# Mutating an antibody Fv against a Nitrospirota beta-lactamase-related protein

The target, a beta-lactamase-related domain-containing protein from a Nitrospirota bacterium: MKHKLKGNYEREREVWLDGERLDPKPSQKYHNHSPDGFNWGYLGSGCAQLALAIMLKLTGEAVGYQMFKEKVIAGLPQGESFEIEFEL

The starting Fv: VH: EVQLVQSGAEVKKPGASVKVSCKASGYTFTSNAMHWVRQAPGQGLEWMGRILLDSGNTNYAQKFQGRVTMTRDTSISTAYMELSRLRSDDTAVYYCARKYFAYWGQGTLVTVSS VL: QSVLTQPPSVSEAPRQRVTISCSGSSSNIVIGSVHWYQQLPGKAPKLLIYYNDKRAAGVSDRFSGSKSGTSASLAISGLQSEDEADYYCAATDVSLRAWVFGGGTKLTVL

Structure prediction before any mutation:
């Protein structure tokens, strides 16, 4: 199943998954990698937080989020907005 | 309206360096990355790298690592690309660009000849 | 060879339709968005299509973009002589952590 992910760097790095704003708080409660919320385009805590949030939202579990960070999130254009499609 | 205005054409000898400037207007300067792309005569577009205008962090294409330096001066909304140890195959038009290359500078011709 | 592969040239008669392909991989076209640019002789590139299929402001609806699998396409209908230009695709590559351009396609309107 294809999912759409959008990041708006200029609007405080807000992220939209399948048309719905992705709230950092639920994934931070699960494991707080980044108190400041989401980021992308490098290997670090904001990117780990985003990957975790996506996996929890889409699957209900954290399984595989570090791999998703490394394969997808870290490769996004750092410091820029983006729109991508992906399948788990 | 977003505008990117680059410095003028340059003629250089092999072994020299060149520094091209790109002044931005009509846009919050530090809101995203500035990219540099070059195009040799009769050839395609080649991404050289980008600088994050808010932090100054850079990412260079591997081909240019060690020869390119990208900087910016936020007080005058200007980005710079410096290419060192020039050789004849560095002759190209150099462009700055922003936002998935939606905005381009006019290009700066750099000619490297003996 | 470029990461994104385009045919070096295409040609077609006026008022006809042409398609320009951009072939990539799972690390770029499949996961990311493809953008398309027109470059007229002596000019900077101009954005035509962004995020696969959205037309930039002021771009004619004769231009359209699509992607499927590892490939993307730019289509130009109702060809006009002013469409003669070089056309480039671009995408991010997540494994290279870089932007990549296709090698470019020269369109001739015969």
């Amino acid at each position: 199943m294809k999912h759409k992910l959008k990041g708006n760097y200029e609007r405080e790095r807000e992220v939209w998954l399948d048309g719905e704003r992705l709230d950092p708080k639920p994934s931070q409660k699960y494991h707080n990698h980044s108190p400041d919320g989401f980021n992308w385009g490098y290997l670090g805590s904001g990117c780990a937080q985003l990957a975790l949030a996506i996996m929890l939202k889409l699957t209900g579990e954290a399984v595989g989020y570090q791999m998703f960070k490394e394969k997808v999130i870290a490769g996004l254009p750092q410091g820029e907005s983006f729109e991508i499609e992906f399948e788990l | 309206e977003v505008q990117l205005v680059q410095s003028g054409a340059e003629v250089k000898k092999p072994g020299a360096s060149v520094k091209v400037s790109c002044k931005a207007s009509g846009y919050t300067f530090t809101s995203n990355a500035m990219h540099w792309v070059r195009q040799a005569p009769g050839q395609g577009l080649e991404w050289m790298g980008r600088i994050l205008l808010d932090s100054g962090n850079t990412n260079y294409a591997q081909k240019f690592q060690g020869r390119v330096t990208m900087t910016r001066d936020t007080s005058i909304s200007t980005a710079y690309m410096e290419l060192s140890r020039l050789r004849s195959d560095d002759t190209a038009v150099y462009y700055c660009a922003r936002k998935y290359f939606a905005y381009w500078g006019q290009g700066t011709l750099v000619t490297v000849s003996s | 060879q470029s990461v994104l592969t385009q045919p070096p040239s295409v040609s077609e008669a006026p008022r006809q339709r042409v398609t320009i392909s951009c072939s990539g991989s799972s690390s770029n076209i499949v996961i990311g968005s493809v953008h398309w640019y027109q470059q007229l002789p002596g000019k900077a590139p101009k954005l035509l299509i962004y995020y696969n299929d959205k037309r930039a402001a002021g771009v004619s609806d004769r231009f359209s973009g699509s992607k499927s699998g590892t490939s993307a396409s730019l289509a130009i209908s109702g060809l006009q002589s002013e469409d003669e230009a070089d056309y480039y695709c671009a995408a991010t590559d997540v494994s290279l952590r870089a932007w990549v351009f296709g090698g470019g396609t020269k369109l001739t309107v015969l």

The site comprised the target's strand F82–F86, the loop P77–S81, the helical stretch E70–G75 and nearby residues including Y9 and E10. The heavy chain (HC) faced Y9, E10 and Q78–E80, while the light chain (LC) lay along the helix and strand.

All structures and effects on binding were computed, not measured. Each chain is numbered sequentially, and residues without an HC or LC label belong to the target. Each mutant was compared with the parent, the best design up to that point.

## 1. LC Y51H and LC R97K

These mutations brought a large predicted loss in complex formation. In the parent, LC Y51 in CDR-L2 packed against F82 and E83, and LC R97 in CDR-L3 hydrogen-bonded to the backbone of G41 and A74. The mutant could not be placed reliably. Histidine offers less packing surface and lysine fewer hydrogen-bond donors, so either could have been responsible.

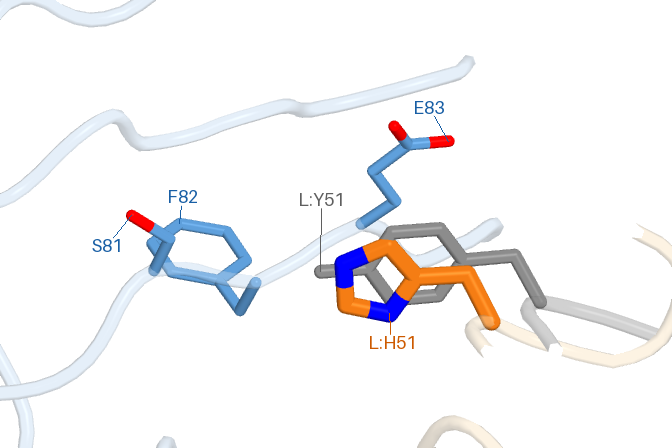
LC Y51H beside S81, F82 and E83, with the old side chain gray, the new one orange and target residues blue. Throughout, dashed lines are the polar contacts of just the one model drawn; the discussion ignores those that don't recur across predictions.

## 2. HC N32R and HC L52V

The predicted effect of this pair on binding was neutral. In CDR-H1, HC N32 had hydrogen-bonded to E10; the arginine instead rested on Y9 and made a backbone hydrogen bond with G79. In CDR-H2, valine extended the leucine's Q78 contact to G79. Further contacts formed elsewhere, but the parent was kept.

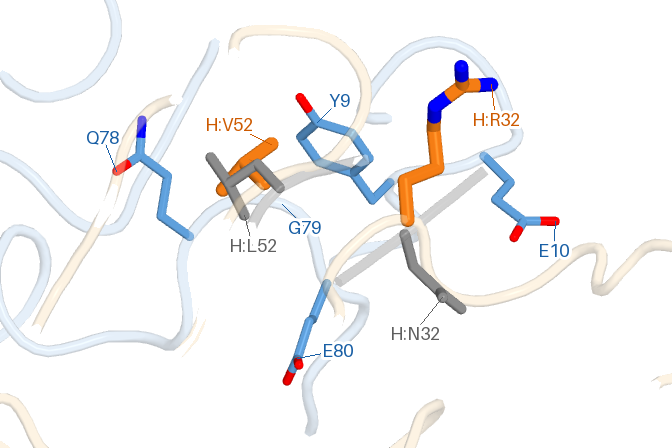
HC N32R and HC L52V with Y9, E10 and Q78–E80.

## 3. HC H35R

In the HC H35R mutant, predicted recognition of the target was far poorer. The CDR-H1 histidine had packed against E80 and hydrogen-bonded to it. Arginine might seem a natural partner for glutamate, but no dependable pose emerged, perhaps because the longer side chain did not fit.

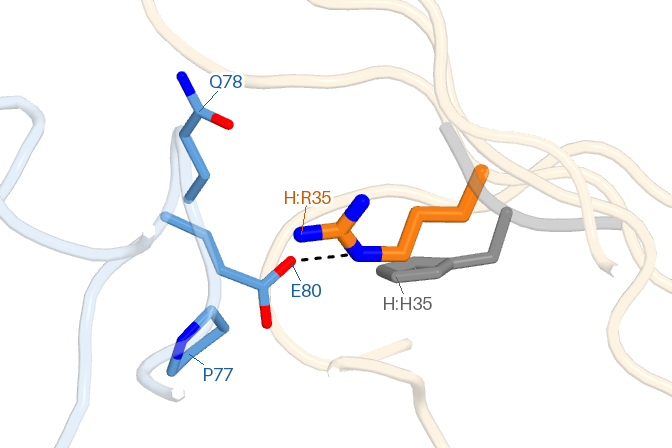
HC H35R near P77, Q78 and E80.

## 4. HC L52V

With HC L52V alone, the Fv was predicted to bind more tightly. Valine again covered G79 as well as Q78, and HC A33 gained a backbone hydrogen bond with G79. The shorter side chain probably let the target loop settle closer, and HC N32R had apparently cancelled this benefit in mutant 2. This mutant became the parent.

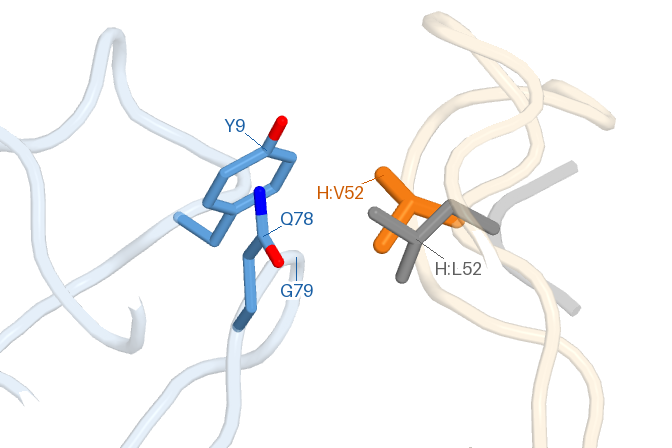
HC L52V alongside Y9, Q78 and G79.

## 5. LC I31R and LC T92V

The modelled consequence of these mutations was a loss in binding. LC I31 in CDR-L1 had packed on V72 and I84. Arginine kept the backbone bond with E85 but traded that packing for a hydrogen bond to the K71 backbone. In CDR-L3, valine sat against P77 as threonine had, making the lost hydrophobic contact the likelier cause. The parent stayed.

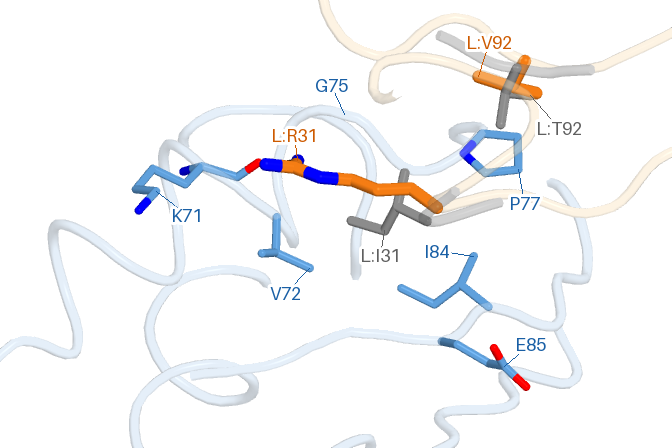
LC I31R and LC T92V among K71, V72, G75, P77, I84 and E85.

## 6. HC S31P, HC R50S and HC V52Y

This combination was predicted to be highly unfavorable. In the parent, HC S31 in CDR-H1 grazed Y9, E10 and G79, HC R50 in CDR-H2 hydrogen-bonded to Q78, and HC V52 lay against Q78 and G79. The mutant had no convincing bound structure. Tyrosine may have crowded the target loop, or proline strained CDR-H1, but no mutation could be singled out.

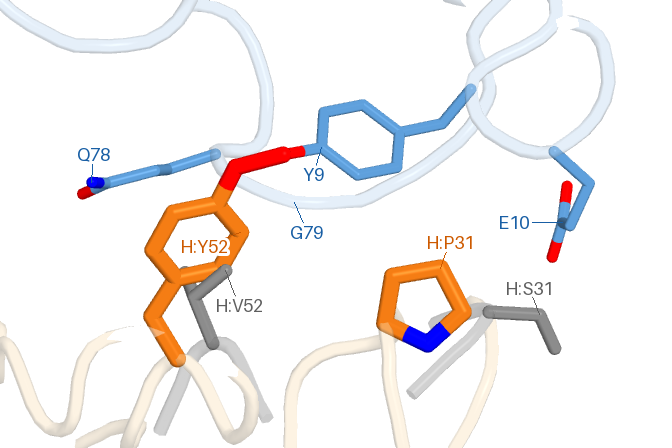
HC V52Y and HC S31P with Y9, E10, Q78 and G79.

## 7. LC K54R and LC V94L

With these substitutions, predicted recognition improved. Arginine in CDR-L2 preserved the lysine's salt bridge with E83, although it came near the positively charged K6. Leucine in CDR-L3 packed on G75, as valine had. A larger side chain might cover the exposed glycine better, but the contacts did not clearly explain the gain. Both mutations were carried forward.

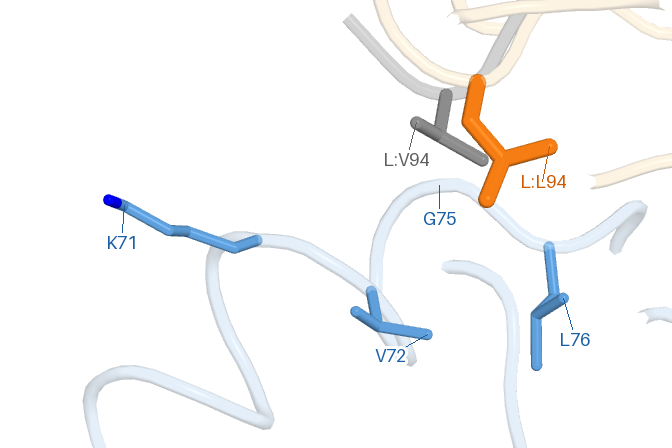
LC V94L beside K71, V72, G75 and L76.

## 8. HC K99D and HC Y100R

This CDR-H3 mutant was expected to bind more loosely. HC K99 had formed a salt bridge with E10, and aspartate put a negative charge there instead, a plausible source of repulsion. HC N32 also stopped packing on E10. HC Y100 had only brushed E80, and the arginine only brushed S81. Neither mutation was kept.

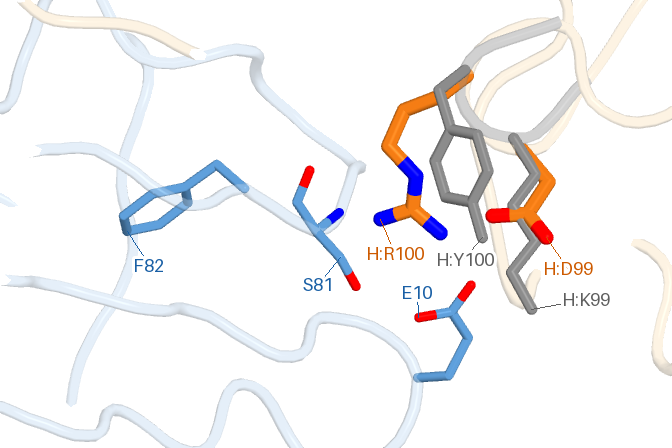
HC K99D and HC Y100R with E10, S81 and F82.

## 9. HC N32T and LC L94I

Together, these mutations gave a predicted gain in complex formation. Threonine exchanged the asparagine's contacts with E10 for a hydrogen bond to the G79 backbone. Isoleucine stayed on G75, and LC W99 picked up packing against E80. The beta-branched side chains may have fitted more snugly, though their contributions could not be separated. This mutant became the parent.

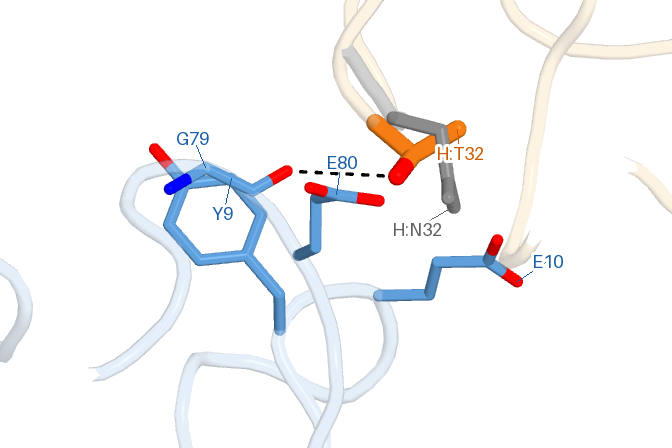
HC N32T near Y9, E10, G79 and E80.

## 10. HC A33F and HC Y100L

The computed effect of this pair was strongly unfavorable. HC A33 in CDR-H1 had made a backbone hydrogen bond with G79, whereas HC Y100 had little contact with E80. The mutant's position on the target was uncertain. So close an approach probably left no room for phenylalanine, although the leucine may have contributed.

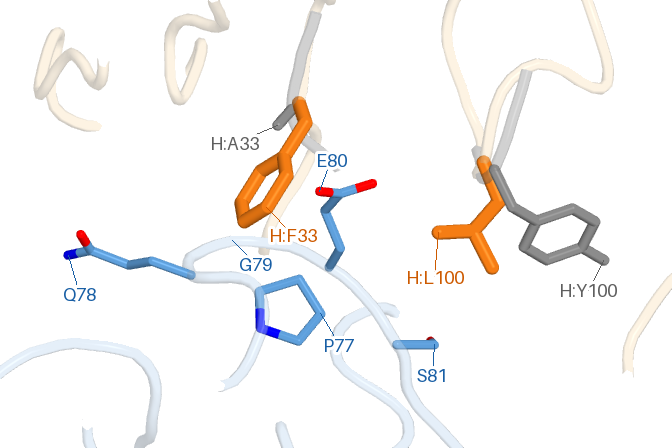
HC A33F and HC Y100L, laid onto the parent's pose, with P77–S81.

## 11. HC R50S, HC Y100R and LC G32S

In this triple mutant, predicted recognition surpassed the parent's. HC R100 formed a salt bridge and a backbone hydrogen bond with E80 and packed against E80 and S81. HC S50 gave up the arginine's bonds to Q78, while LC S32 in CDR-L1, like the glycine, only skimmed E83 and I84. HC T32 shifted from G79 to E10, and LC W99 let go of E80.

The new salt bridge plausibly outweighed these losses, but it was not tested in isolation. HC R50S and HC Y100R had each appeared in a poorer mutant, showing how much accompanying mutations can matter. All three were carried forward.

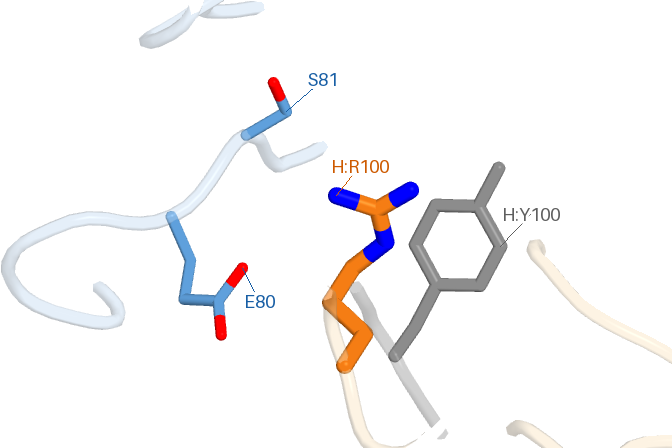
HC Y100R beside E80 and S81.

## 12. HC K99S and LC S32K

This mutant was predicted to bind far more loosely. Serine removed the HC K99 salt bridge with E10, and LC K32 reached away from the strand to the G75 backbone. HC R100 gained a bond to the S81 backbone but lost its E80 salt bridge, and LC I31 lost its hold on I84 and E85. The disruption thus involved both chains, and the parent stayed.

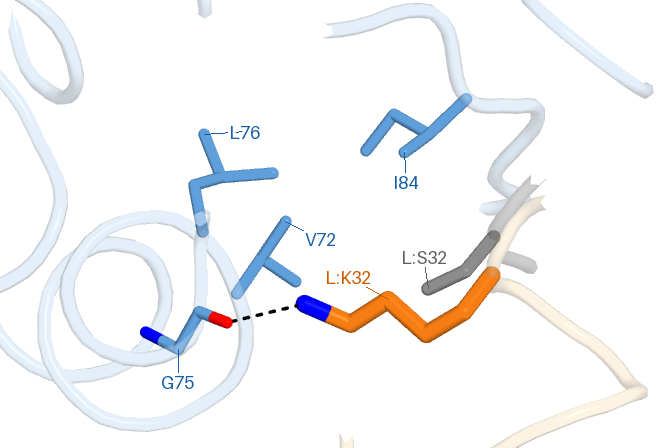
LC S32K with V72, G75, L76 and I84.

## 13. LC I31M

LC I31M made essentially no difference to predicted complex formation. Methionine packed on V72 where the parent's isoleucine packed on I84, and the backbone bond with E85 survived. LC I94 also reached L76. One hydrophobic contact apparently substituted for another, and isoleucine was retained.

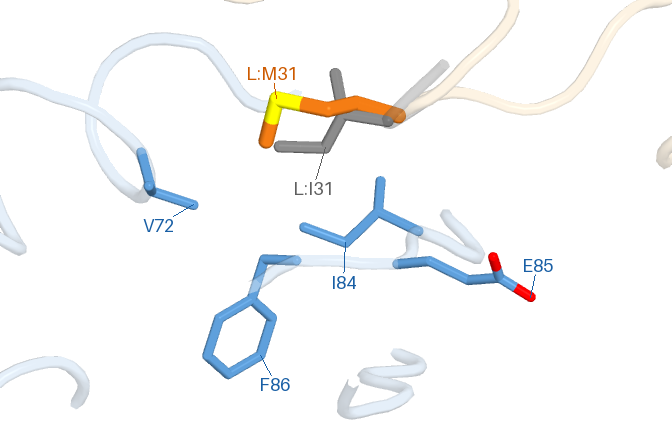
LC I31M among V72, I84, E85 and F86.

## 14. HC R100Y and LC S33D

These mutations were predicted to be very unfavorable for binding. Tyrosine kept the backbone bond to E80 but lost the salt bridge and packing. In CDR-L1, aspartate bonded to the E83 backbone as serine had, but brought negative charge toward an acidic residue. Despite new LC contacts with the helix, HC H35 stopped packing on E80 and LC I31 released I84 and E85. Either mutation could have contributed, and neither was kept.

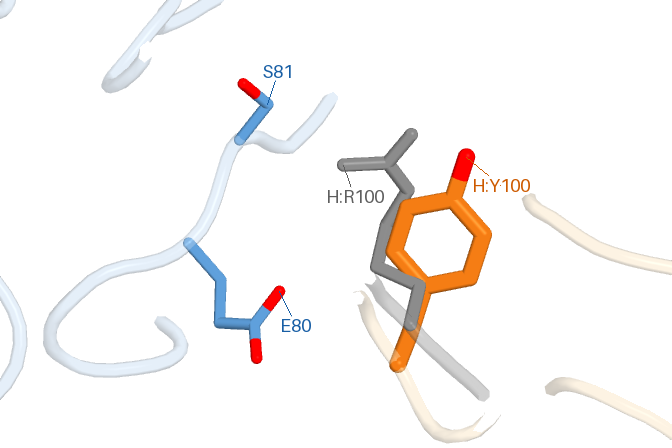
HC R100Y next to E80 and S81.

## 15. HC S31R and LC Y51Q

Here, modelled recognition was poorer than the parent's. HC R31 remained as peripheral to Y9 and E10 as the serine. LC Q51 kept packing on E83 and added a hydrogen bond to it, but lost the tyrosine's contact with F82, which a polar bond probably could not replace. The HC R100 salt bridge with E80 also disappeared. The parent stayed.

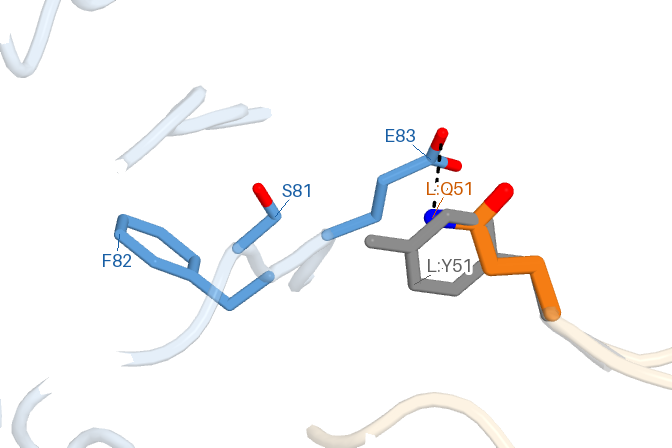
LC Y51Q beside S81, F82 and E83.

## The best design and what this target wants

Mutant 11 was the best overall, with a confidently modelled interface and far better predicted binding than the starting Fv. It carried HC N32T, R50S, L52V and Y100R, and LC G32S, K54R and V94I.

Its sequence: VH: EVQLVQSGAEVKKPGASVKVSCKASGYTFTSTAMHWVRQAPGQGLEWMGSIVLDSGNTNYAQKFQGRVTMTRDTSISTAYMELSRLRSDDTAVYYCARKRFAYWGQGTLVTVSS VL: QSVLTQPPSVSEAPRQRVTISCSGSSSNIVISSVHWYQQLPGKAPKLLIYYNDRRAAGVSDRFSGSKSGTSASLAISGLQSEDEADYYCAATDISLRAWVFGGGTKLTVL

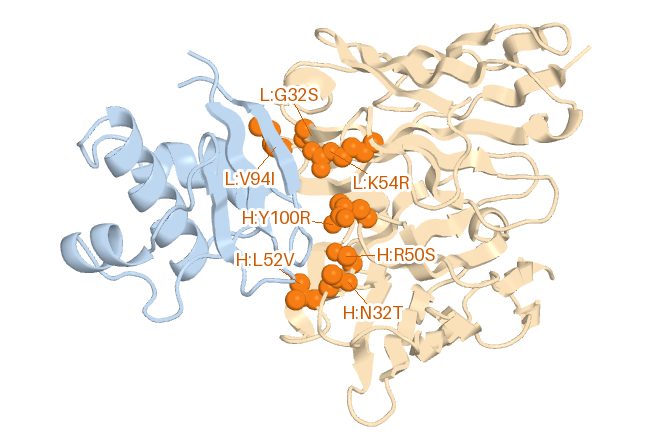
The whole final complex, with the target pale blue, the Fv pale orange and side chains that differ from the start as orange spheres.

The predictions favored positive side chains facing the target's glutamates: HC K99 at E10, HC R100 at E80 and LC R54 at E83. Placement mattered too, since E80 was better served by histidine than arginine at HC 35. Against Q78 and G79, they favored compact residues, namely HC A33 and HC V52, the only improvement isolated by a single mutation.

On the light chain, they favored a hydrophobic residue at LC 31 near V72 and I84, tyrosine at LC 51 against F82, and an aliphatic residue at LC 94 over G75. The best design also kept LC R97 on the helix and hydrogen bonds from LC I31 and LC S33 to the strand's backbone.

Although most evidence came from combined mutations, the predictions argued against bulky rings at HC 33 and HC 52, lysine at LC 32, acidic residues at HC 99 or LC 33, and trading hydrophobic packing for a polar contact.